# A nanobody against a bacterial DUF1810 domain-containing protein

The starting design is a nanobody that sits against helices of its target, a bacterial DUF1810 domain-containing protein. CDR2 supplies much of the contact, helped by CDR1, CDR3 and the framework, while salt bridges reach the target's loops.

Target sequence: MTDLHDLQRFVLAQDPVYTQVCAELAAGAKTSHWMWFVFPQFKALGRSATAQHYGIASRVEAQAYWQHPVLGPRLKECSELVVAVEGRTALQIFRSPDDLKFRSCMTLFAQVAPQEPVFNRALAKYFDGEGDARTLDLLE

Starting design: QLQLVESGGGLVQAGGSMRLSCAASGSLSNYIVGWHRQAPGKQRELVAAIKKDAAAYDDSVKGRFTISRDNTKNTVYLQMNSLKVEDTAVYYCARIDIRLGGKKYWGQGTQVTVSS

Here is the predicted structure of the unmutated complex.
């Protein structure tokens, strides 16, 4: 299958740091710079060159990301680790504005992967069940 | 059934050091292992986590505590330096199973008491 969305950009970014990402999320404290490519959001929501590079362009790209044999399982794993954190808010785990990027990511993948409960569990736990309105508008 | 046994706790004076061990009845090599603590009247909180060679720490212990592992002994360690009275707690290790939704398998705990 040809990589029509260049999803390889995420794999290449994640591979050297994925073990550290898991350790930080398990500790409930993000301390290094990986948000853009571990919890991606719609491209339209970001302004920096890095946010644009790792931005998801469409629902179709998000669906391909979720179905990807490496990226989908990693997104599920990282989301489960965040849900498993005890006694912290999303702001305490991610800091500003990465907490809002997490909300956007959970909103996007809750819509494209409705049979996977972890994304809605994250929204329920950290955001009172409220998704990111801008992400929902872009999905229409 | 996986069993986790913490040891190495006890009484120590402020400024002192202590090393905790978490021995497992099964392999830890492909899992996340965390050290947690619970002070009297407080919720259990994560202190440090390790996956393979990558470690992460709560801000309250960063620079003072070091988590490490010895896969040949199925053991994870917590080296605690520059101990403070507020570090007094029961310390628990946990294996975190990502594939089971982040389910934690807990040890029985070891008491650490830091006196002034």
């Amino acid at each position: 299958m040809t990589d029509l969305h260049d999803l390889q950009r995420f794999v290449l970014a994640q591979d050297p740091v994925y073990t550290q990402v898991c350790a930080e999320l398990a500790a409930g404290a993000k301390t290094s710079h990986w948000m853009w490519f571990v919890f991606p959001q719609f491209k339209a929501l970001g302004r920096s060159a890095t946010a644009q590079h790792y931005g998801i362009a469409s629902r179709v790209e998000a669906q391909a990301y979720w179905q990807h044999p490496v990226l989908g399982p990693r997104l599920k794993e990282c989301s489960e680790l965040v849900v498993a954190v005890e006694g912290r808010t999303a702001l305490q785990i991610f800091r500003s504005p990465d907490d809002l990027k997490f909300r956007s990511c959970m909103t996007l993948f809750a819509q494209v992967a409705p049979q996977e409960p972890v994304f809605n569990r994250a929204l329920a736990k950290y955001f009172d069940g409220e998704g990111d309105a801008r992400t929902l508008d872009l999905l229409e | 059934q996986l069993q986790l046994v913490e040891s190495g706790g006890g009484l120590v004076q402020a400024g002192g050091s202590m090393r905790l061990s978490c021995a497992a009845s099964g392999s830890l090599s492909n899992y996340i292992v965390g050290w947690h603590r619970q002070a009297p009247g407080k919720q259990r909180e994560l202190v440090a986590a390790i996956k393979k060679d990558a470690a992460a720490y709560d801000d309250s212990v960063k620079g003072r505590f070091t988590i490490s592992r010895d896969n040949t002994k199925n053991t994870v360690y917590l080296q605690m330096n520059s101990l403070k009275v507020e570090d007094t707690a029961v310390y628990y290790c946990a294996r975190i199973d990502i594939r089971l939704g982040g389910k934690k398998y807990w040890g029985q705990g070891t008491q650490v008491t830091v006196s002034s």

Every structure and every effect on binding described here comes from computation, not experiment. Numbering runs sequentially along each chain rather than following an antibody scheme, and residues belong to the binder unless marked as the target's. Each trial makes swaps in the best design so far, called the template, and is compared with it.

## CDR2 and the charged side chains of CDR3

Problem 1. Ala54 in CDR2 rests against target Thr19 and Gln20. Is Ala54Gly predicted to bind worse than the template?

Solution. Yes, far worse. The variant has no reliable pose, so its contacts are unknown. Glycine may cost both methyl packing and backbone rigidity.

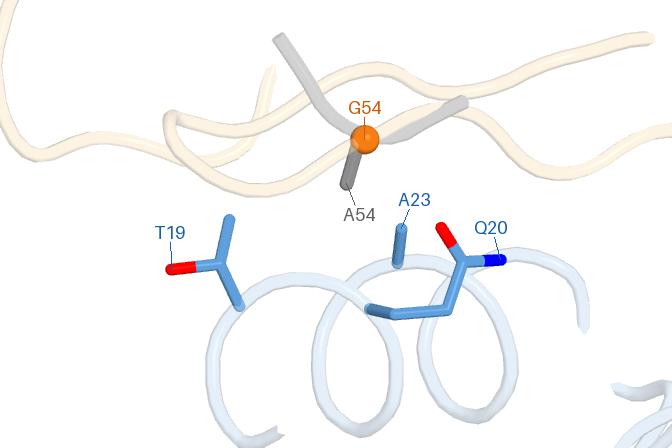
Ala54Gly, laid onto the earlier design's pose, with the old side chain gray, the new orange, and target Thr19, Gln20 and Ala23 blue. The close-ups each come from a single predicted structure, whose polar contacts are dashed; the description keeps to bonds found in a majority of the models.

Problem 2. Lys104 in CDR3 hydrogen-bonds to the backbone of target Ala84 and forms a salt bridge with target Glu86. State how Lys104Asn alters the modelled interaction.

Solution. It is diminished, and the pose is uncertain. Asparagine, short and neutral, probably cannot match lysine's reach.

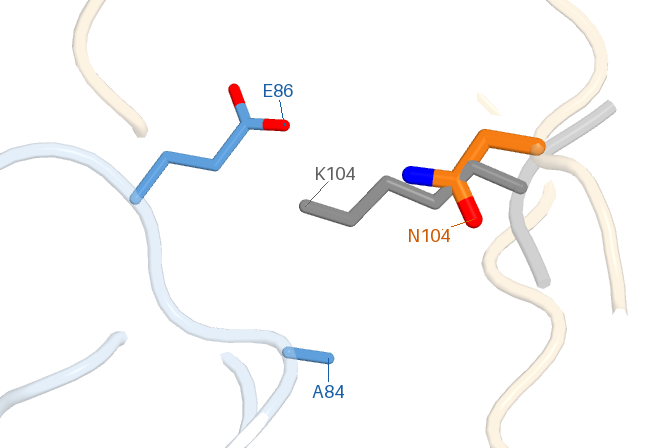
Lys104Asn beside target Ala84 and Glu86.

Problem 3. Ala54 still lies on target Thr19 and Gln20. Would Ala54Thr be expected to lose grip?

Solution. Yes, its predicted grip loosens greatly, with no dependable pose. Since smaller and larger residues both fail, this spot may be sized for a methyl group.

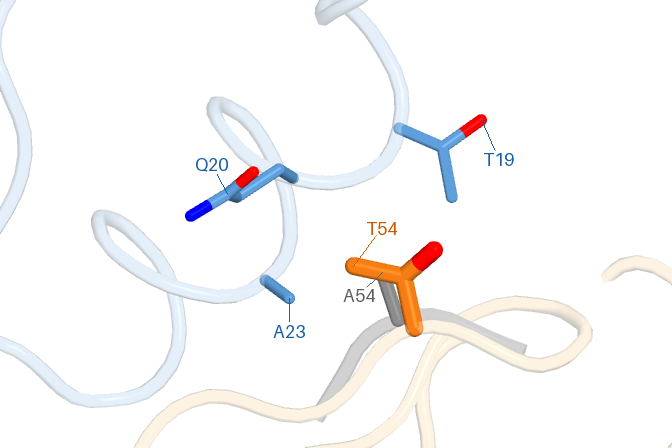
Ala54Thr beside target Thr19, Gln20 and Ala23.

Problem 4. Lys51 in CDR2 lies against target Thr19 and Cys22. Does Lys51Tyr leave the target more firmly bound in the prediction?

Solution. Yes, far more firmly, and this becomes the template. Tyr51 touches the same residues, and its ring probably covers them better than a flexible, charged chain. The gain comes although Ala49 loses contact with target Ala26 and Lys104 loses its salt bridge to target Glu86.

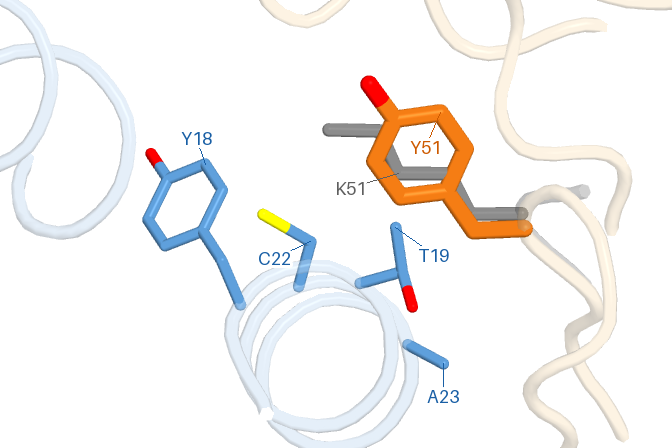
Lys51Tyr among target Tyr18, Thr19, Cys22 and Ala23.

Problem 5. Arg99 in CDR3 only grazes target Glu77. Describe the predicted binding consequence of Arg99Lys.

Solution. Improvement. Lys99 joins the template and forms a salt bridge with target Glu77. The charge is unchanged, so lysine presumably positions it better.

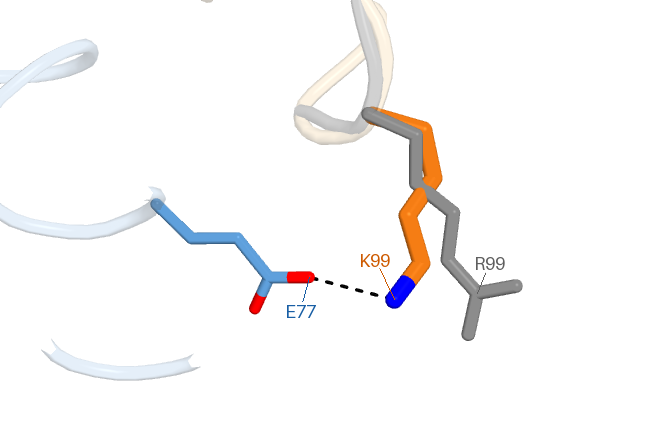
Arg99Lys beside target Glu77.

Problem 6. Lys52 in CDR2 touches target Thr19. Would Lys52Tyr hurt the predicted grip?

Solution. No, binding is expected to hold about steady, and the template keeps Lys52. Tyrosine makes the same contact, suggesting that a ring adds little here.

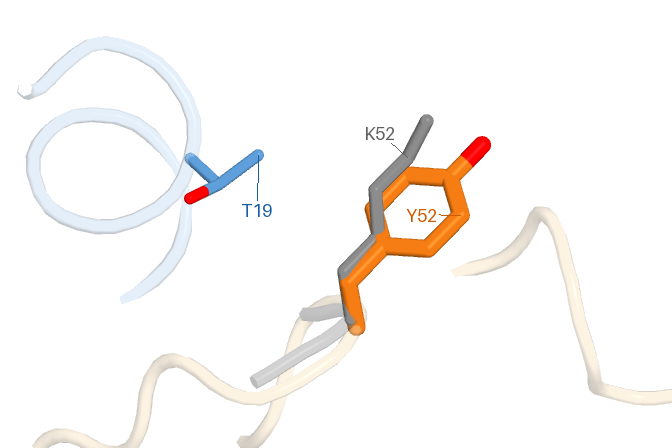
Lys52Tyr beside target Thr19.

## CDR1 and the length of CDR2

Problem 7. Ile32 in CDR1 nestles against target Cys22, Ala26 and Leu81. Is Ile32Tyr predicted to bind worse than the template?

Solution. Yes, worse. Tyr32 keeps those contacts and hydrogen-bonds to target Glu77, and some packing appears elsewhere, but Lys99 loses its salt bridge to that glutamate. The new bond may displace a more valuable one.

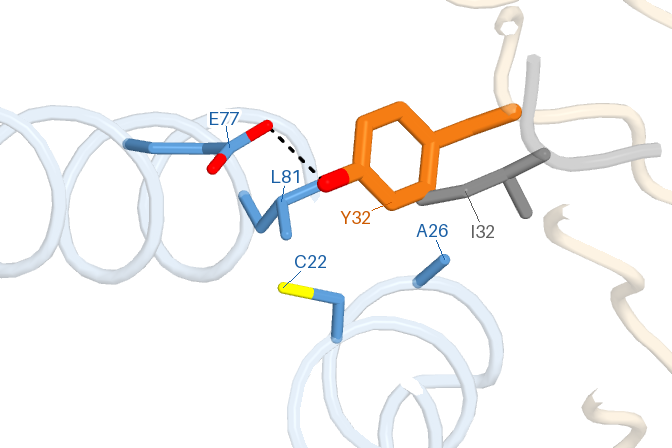
Ile32Tyr among target Cys22, Ala26, Glu77 and Leu81.

Problem 8. Tyr51 covers target Thr19 and Cys22, and Lys52 touches the same threonine. State how Tyr51Phe with Lys52Ser alters the modelled interaction.

Solution. It is essentially unaltered, so the template stays. Both positions keep their contacts, though Lys104 loses its hydrogen bond to target Ala84. The Tyr51 hydroxyl seems dispensable, unless the swaps offset each other.

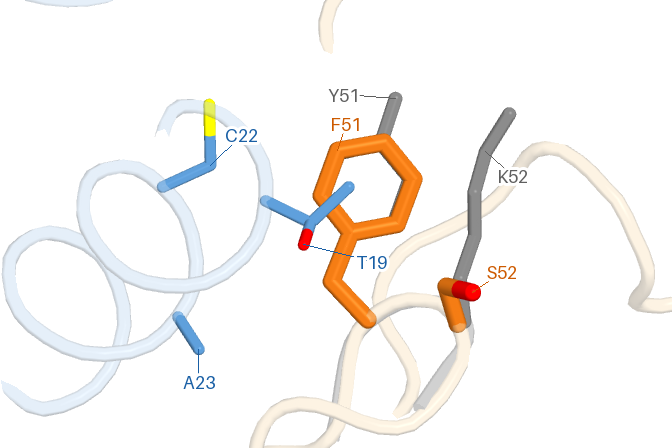
Tyr51Phe and Lys52Ser beside target Thr19, Cys22 and Ala23.

Problem 9. In CDR2, the Ala55 backbone hydrogen-bonds to target Gln20, and Asp58 forms a salt bridge with target Arg88. Would Ala55Thr with Asp58Trp be expected to lose grip?

Solution. No, the predicted grip tightens, and both swaps enter the template. Thr55 keeps the backbone bond, while Trp58 lies against target Arg88. Aromatic rings often pair well with arginine, which may explain the gain, but neither swap is tested alone.

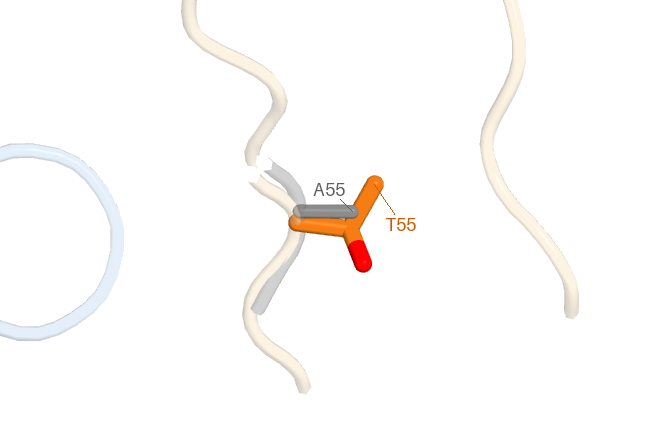
Ala55Thr, with no target residue close enough to be drawn.

## Packing against the target's helices

Problem 10. Ile98 in CDR3 contacts target Cys22, Glu77 and Leu81. Does Ile98Leu leave the target more firmly bound in the prediction?

Solution. No, about as firmly, and Ile98 stays. Leucine keeps the same partners, and framework Leu46 gains contact with target Ala26. The site appears to accept either of these equally sized aliphatic chains.

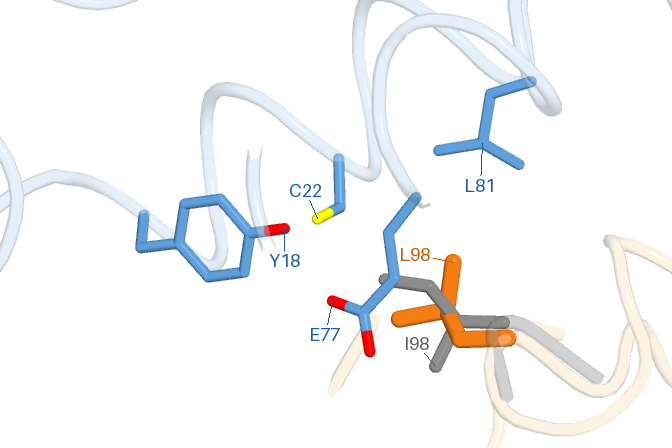
Ile98Leu among target Tyr18, Cys22, Glu77 and Leu81.

Problem 11. Ala56 in CDR2 sits on target Ala23 and Glu24. Describe the predicted binding consequence of Ala56Gly.

Solution. Decline. Gly56 only skims target Ala23, Glu24 and Ala27. Ala49 gains packing, but Ile32 loses target Cys22. The alanine methyl probably fills a small gap against the helix.

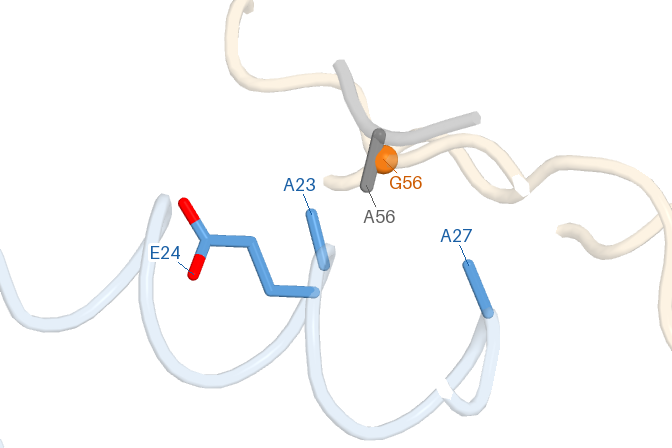
Ala56Gly beside target Ala23, Glu24 and Ala27.

Problem 12. Ile98 still meets target Cys22, Glu77 and Leu81. Would Ile98Tyr hurt the predicted grip?

Solution. Yes, computed binding weakens sharply. Tyr98 keeps those partners and Gly101 gains a backbone hydrogen bond to target Glu80, so the contacts do not explain the loss. The ring may fit poorly in a space suited to isoleucine or leucine.

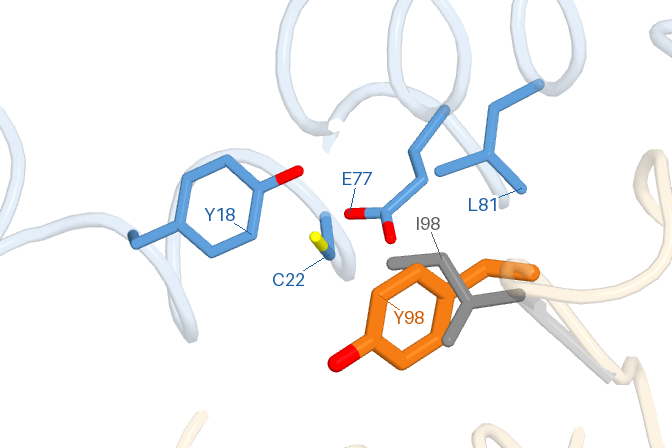
Ile98Tyr among target Tyr18, Cys22, Glu77 and Leu81.

Problem 13. Tyr51 covers target Thr19 and Cys22, while Gly101 in CDR3 just brushes target Glu80. Is Tyr51Leu with Gly101Tyr predicted to bind worse than the template?

Solution. Yes, worse. Leu51 keeps target Thr19 but loses target Cys22, and Tyr101 meets target Lys76 and Glu80. Losing the ring at position 51 is a plausible cause, though Tyr101 could also be responsible.

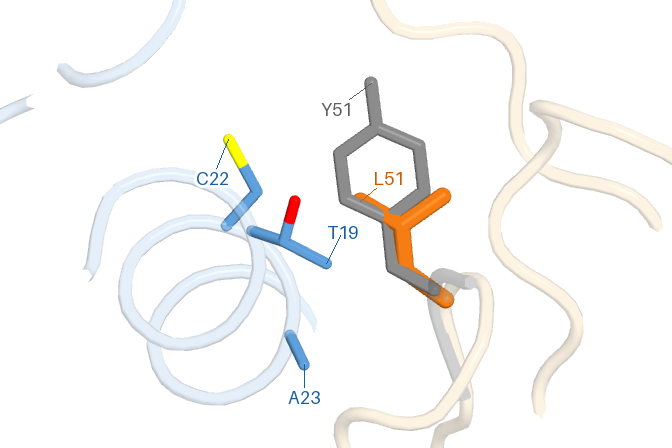
Tyr51Leu beside target Thr19, Cys22 and Ala23.

Problem 14. Ile32 rests on target Cys22, Ala26 and Leu81, and Ile96 in CDR3 scarcely reaches the latter two. State how Ile32Pro with Ile96Phe alters the modelled interaction.

Solution. It is greatly diminished. Pro32 only grazes target Ala26 and Leu81, and Ile98 loses target Cys22. Phe96 meets target Leu81 and Ala84, and Ala49 and Tyr51 gain contacts. Proline may leave the hydrophobic patch poorly covered, but the swaps cannot be judged separately.

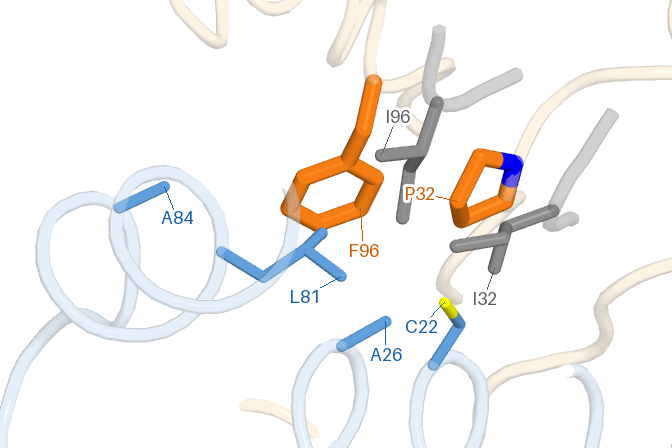
Ile32Pro and Ile96Phe among target Cys22, Ala26, Leu81 and Ala84.

## The target's charged residues and alanine-rich face

Problem 15. Trp58 lies against target Arg88, and Lys99 forms a salt bridge with target Glu77. Would Trp58Asp with Lys99Arg be expected to lose grip?

Solution. Yes, the predicted grip loosens. Asp58 regains its salt bridge to target Arg88, while Arg99 hardly reaches target Glu77. Undoing both swaps gives a result consistent with trials 5 and 9, without isolating the contribution of Trp58.

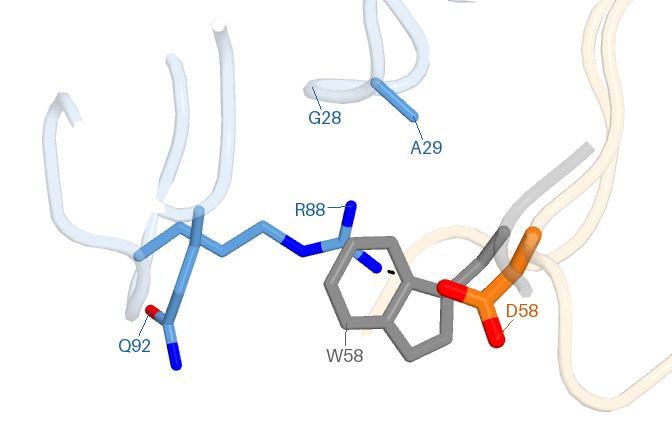
Trp58Asp among target Gly28, Ala29, Arg88 and Gln92.

Problem 16. Ala49 in CDR2 lightly touches target Ala23 and Ala27. Does Ala49Phe leave the target more firmly bound in the prediction?

Solution. No, far less firmly. Phe49 presses on target Ala23, Ala26 and Ala27, and the binder shifts. Tyr51 leaves target Thr19 for target Glu77 and Leu81, Ile32 loses target Cys22, and Leu46 loses target Ala27. The ring probably acts as a wedge.

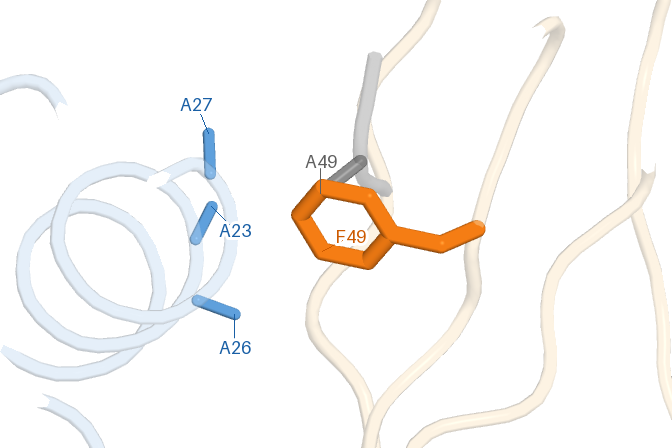
Ala49Phe beside target Ala23, Ala26 and Ala27.

Problem 17. Ile32 spans target Cys22, Ala26 and Leu81, and the Thr55 backbone bonds to target Gln20. Describe the predicted binding consequence of Ile32Val with Thr55Ile.

Solution. Decline. Ile55 keeps the backbone bond, but Val32 retains only target Ala26. Valine's shorter reach is the likelier cause, although an effect of Ile55 cannot be excluded.

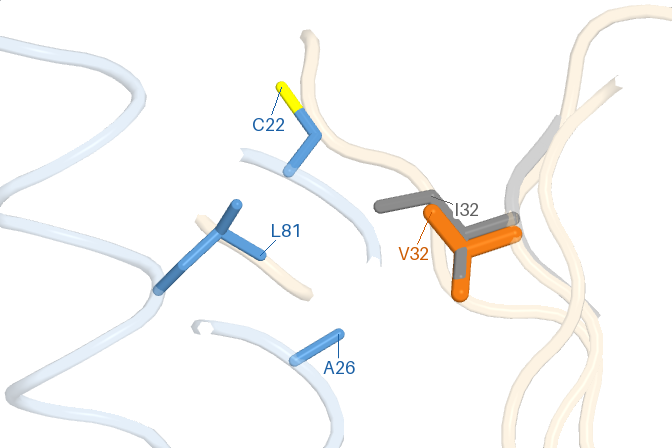
Ile32Val beside target Cys22, Ala26 and Leu81.

## The whole interface

The best design is the template from trial 9, carrying Lys51Tyr, Ala55Thr, Asp58Trp and Arg99Lys. It is predicted to bind far better than the starting design, and its interface is modelled with confidence.

Final design: QLQLVESGGGLVQAGGSMRLSCAASGSLSNYIVGWHRQAPGKQRELVAAIYKDATAYWDSVKGRFTISRDNTKNTVYLQMNSLKVEDTAVYYCARIDIKLGGKKYWGQGTQVTVSS

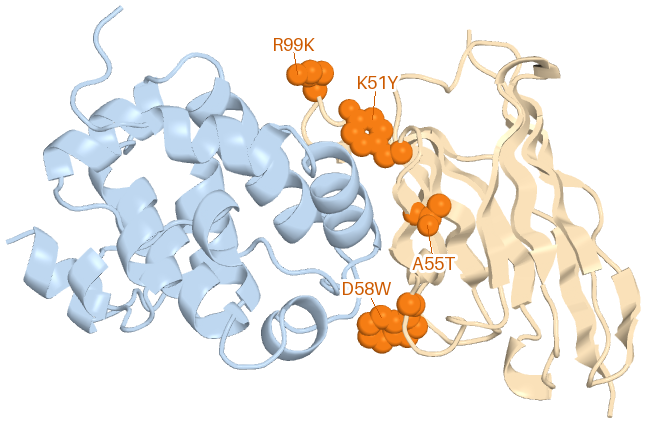
The final complex, with the target pale blue, the binder pale orange, and side chains that differ from the start as orange spheres.

The predictions favor close hydrophobic packing around target Cys22, Ala26 and Leu81. On the binder, that means isoleucine at 32, isoleucine or leucine at 98, and an aromatic ring at 51 that also covers target Thr19. Tyrosine there gives the largest gain, and phenylalanine appears to serve too. Against the target's helix from Thr19 to Ala27, alanine is favored at binder positions 49, 54 and 56, while 52 is tolerant.

Among polar contacts, the predictions favor Lys99 for target Glu77 and Lys104 for the backbone of target Ala84. Trp58 against target Arg88 is favored together with Thr55, whose backbone bonds to target Gln20.

They disfavor glycine at 54 or 56, threonine at 54, phenylalanine at 49, tyrosine at 32 or 98, and asparagine at 104. Several of these variants add contacts and are still predicted to bind worse, so a new contact should be weighed against the fit it disturbs.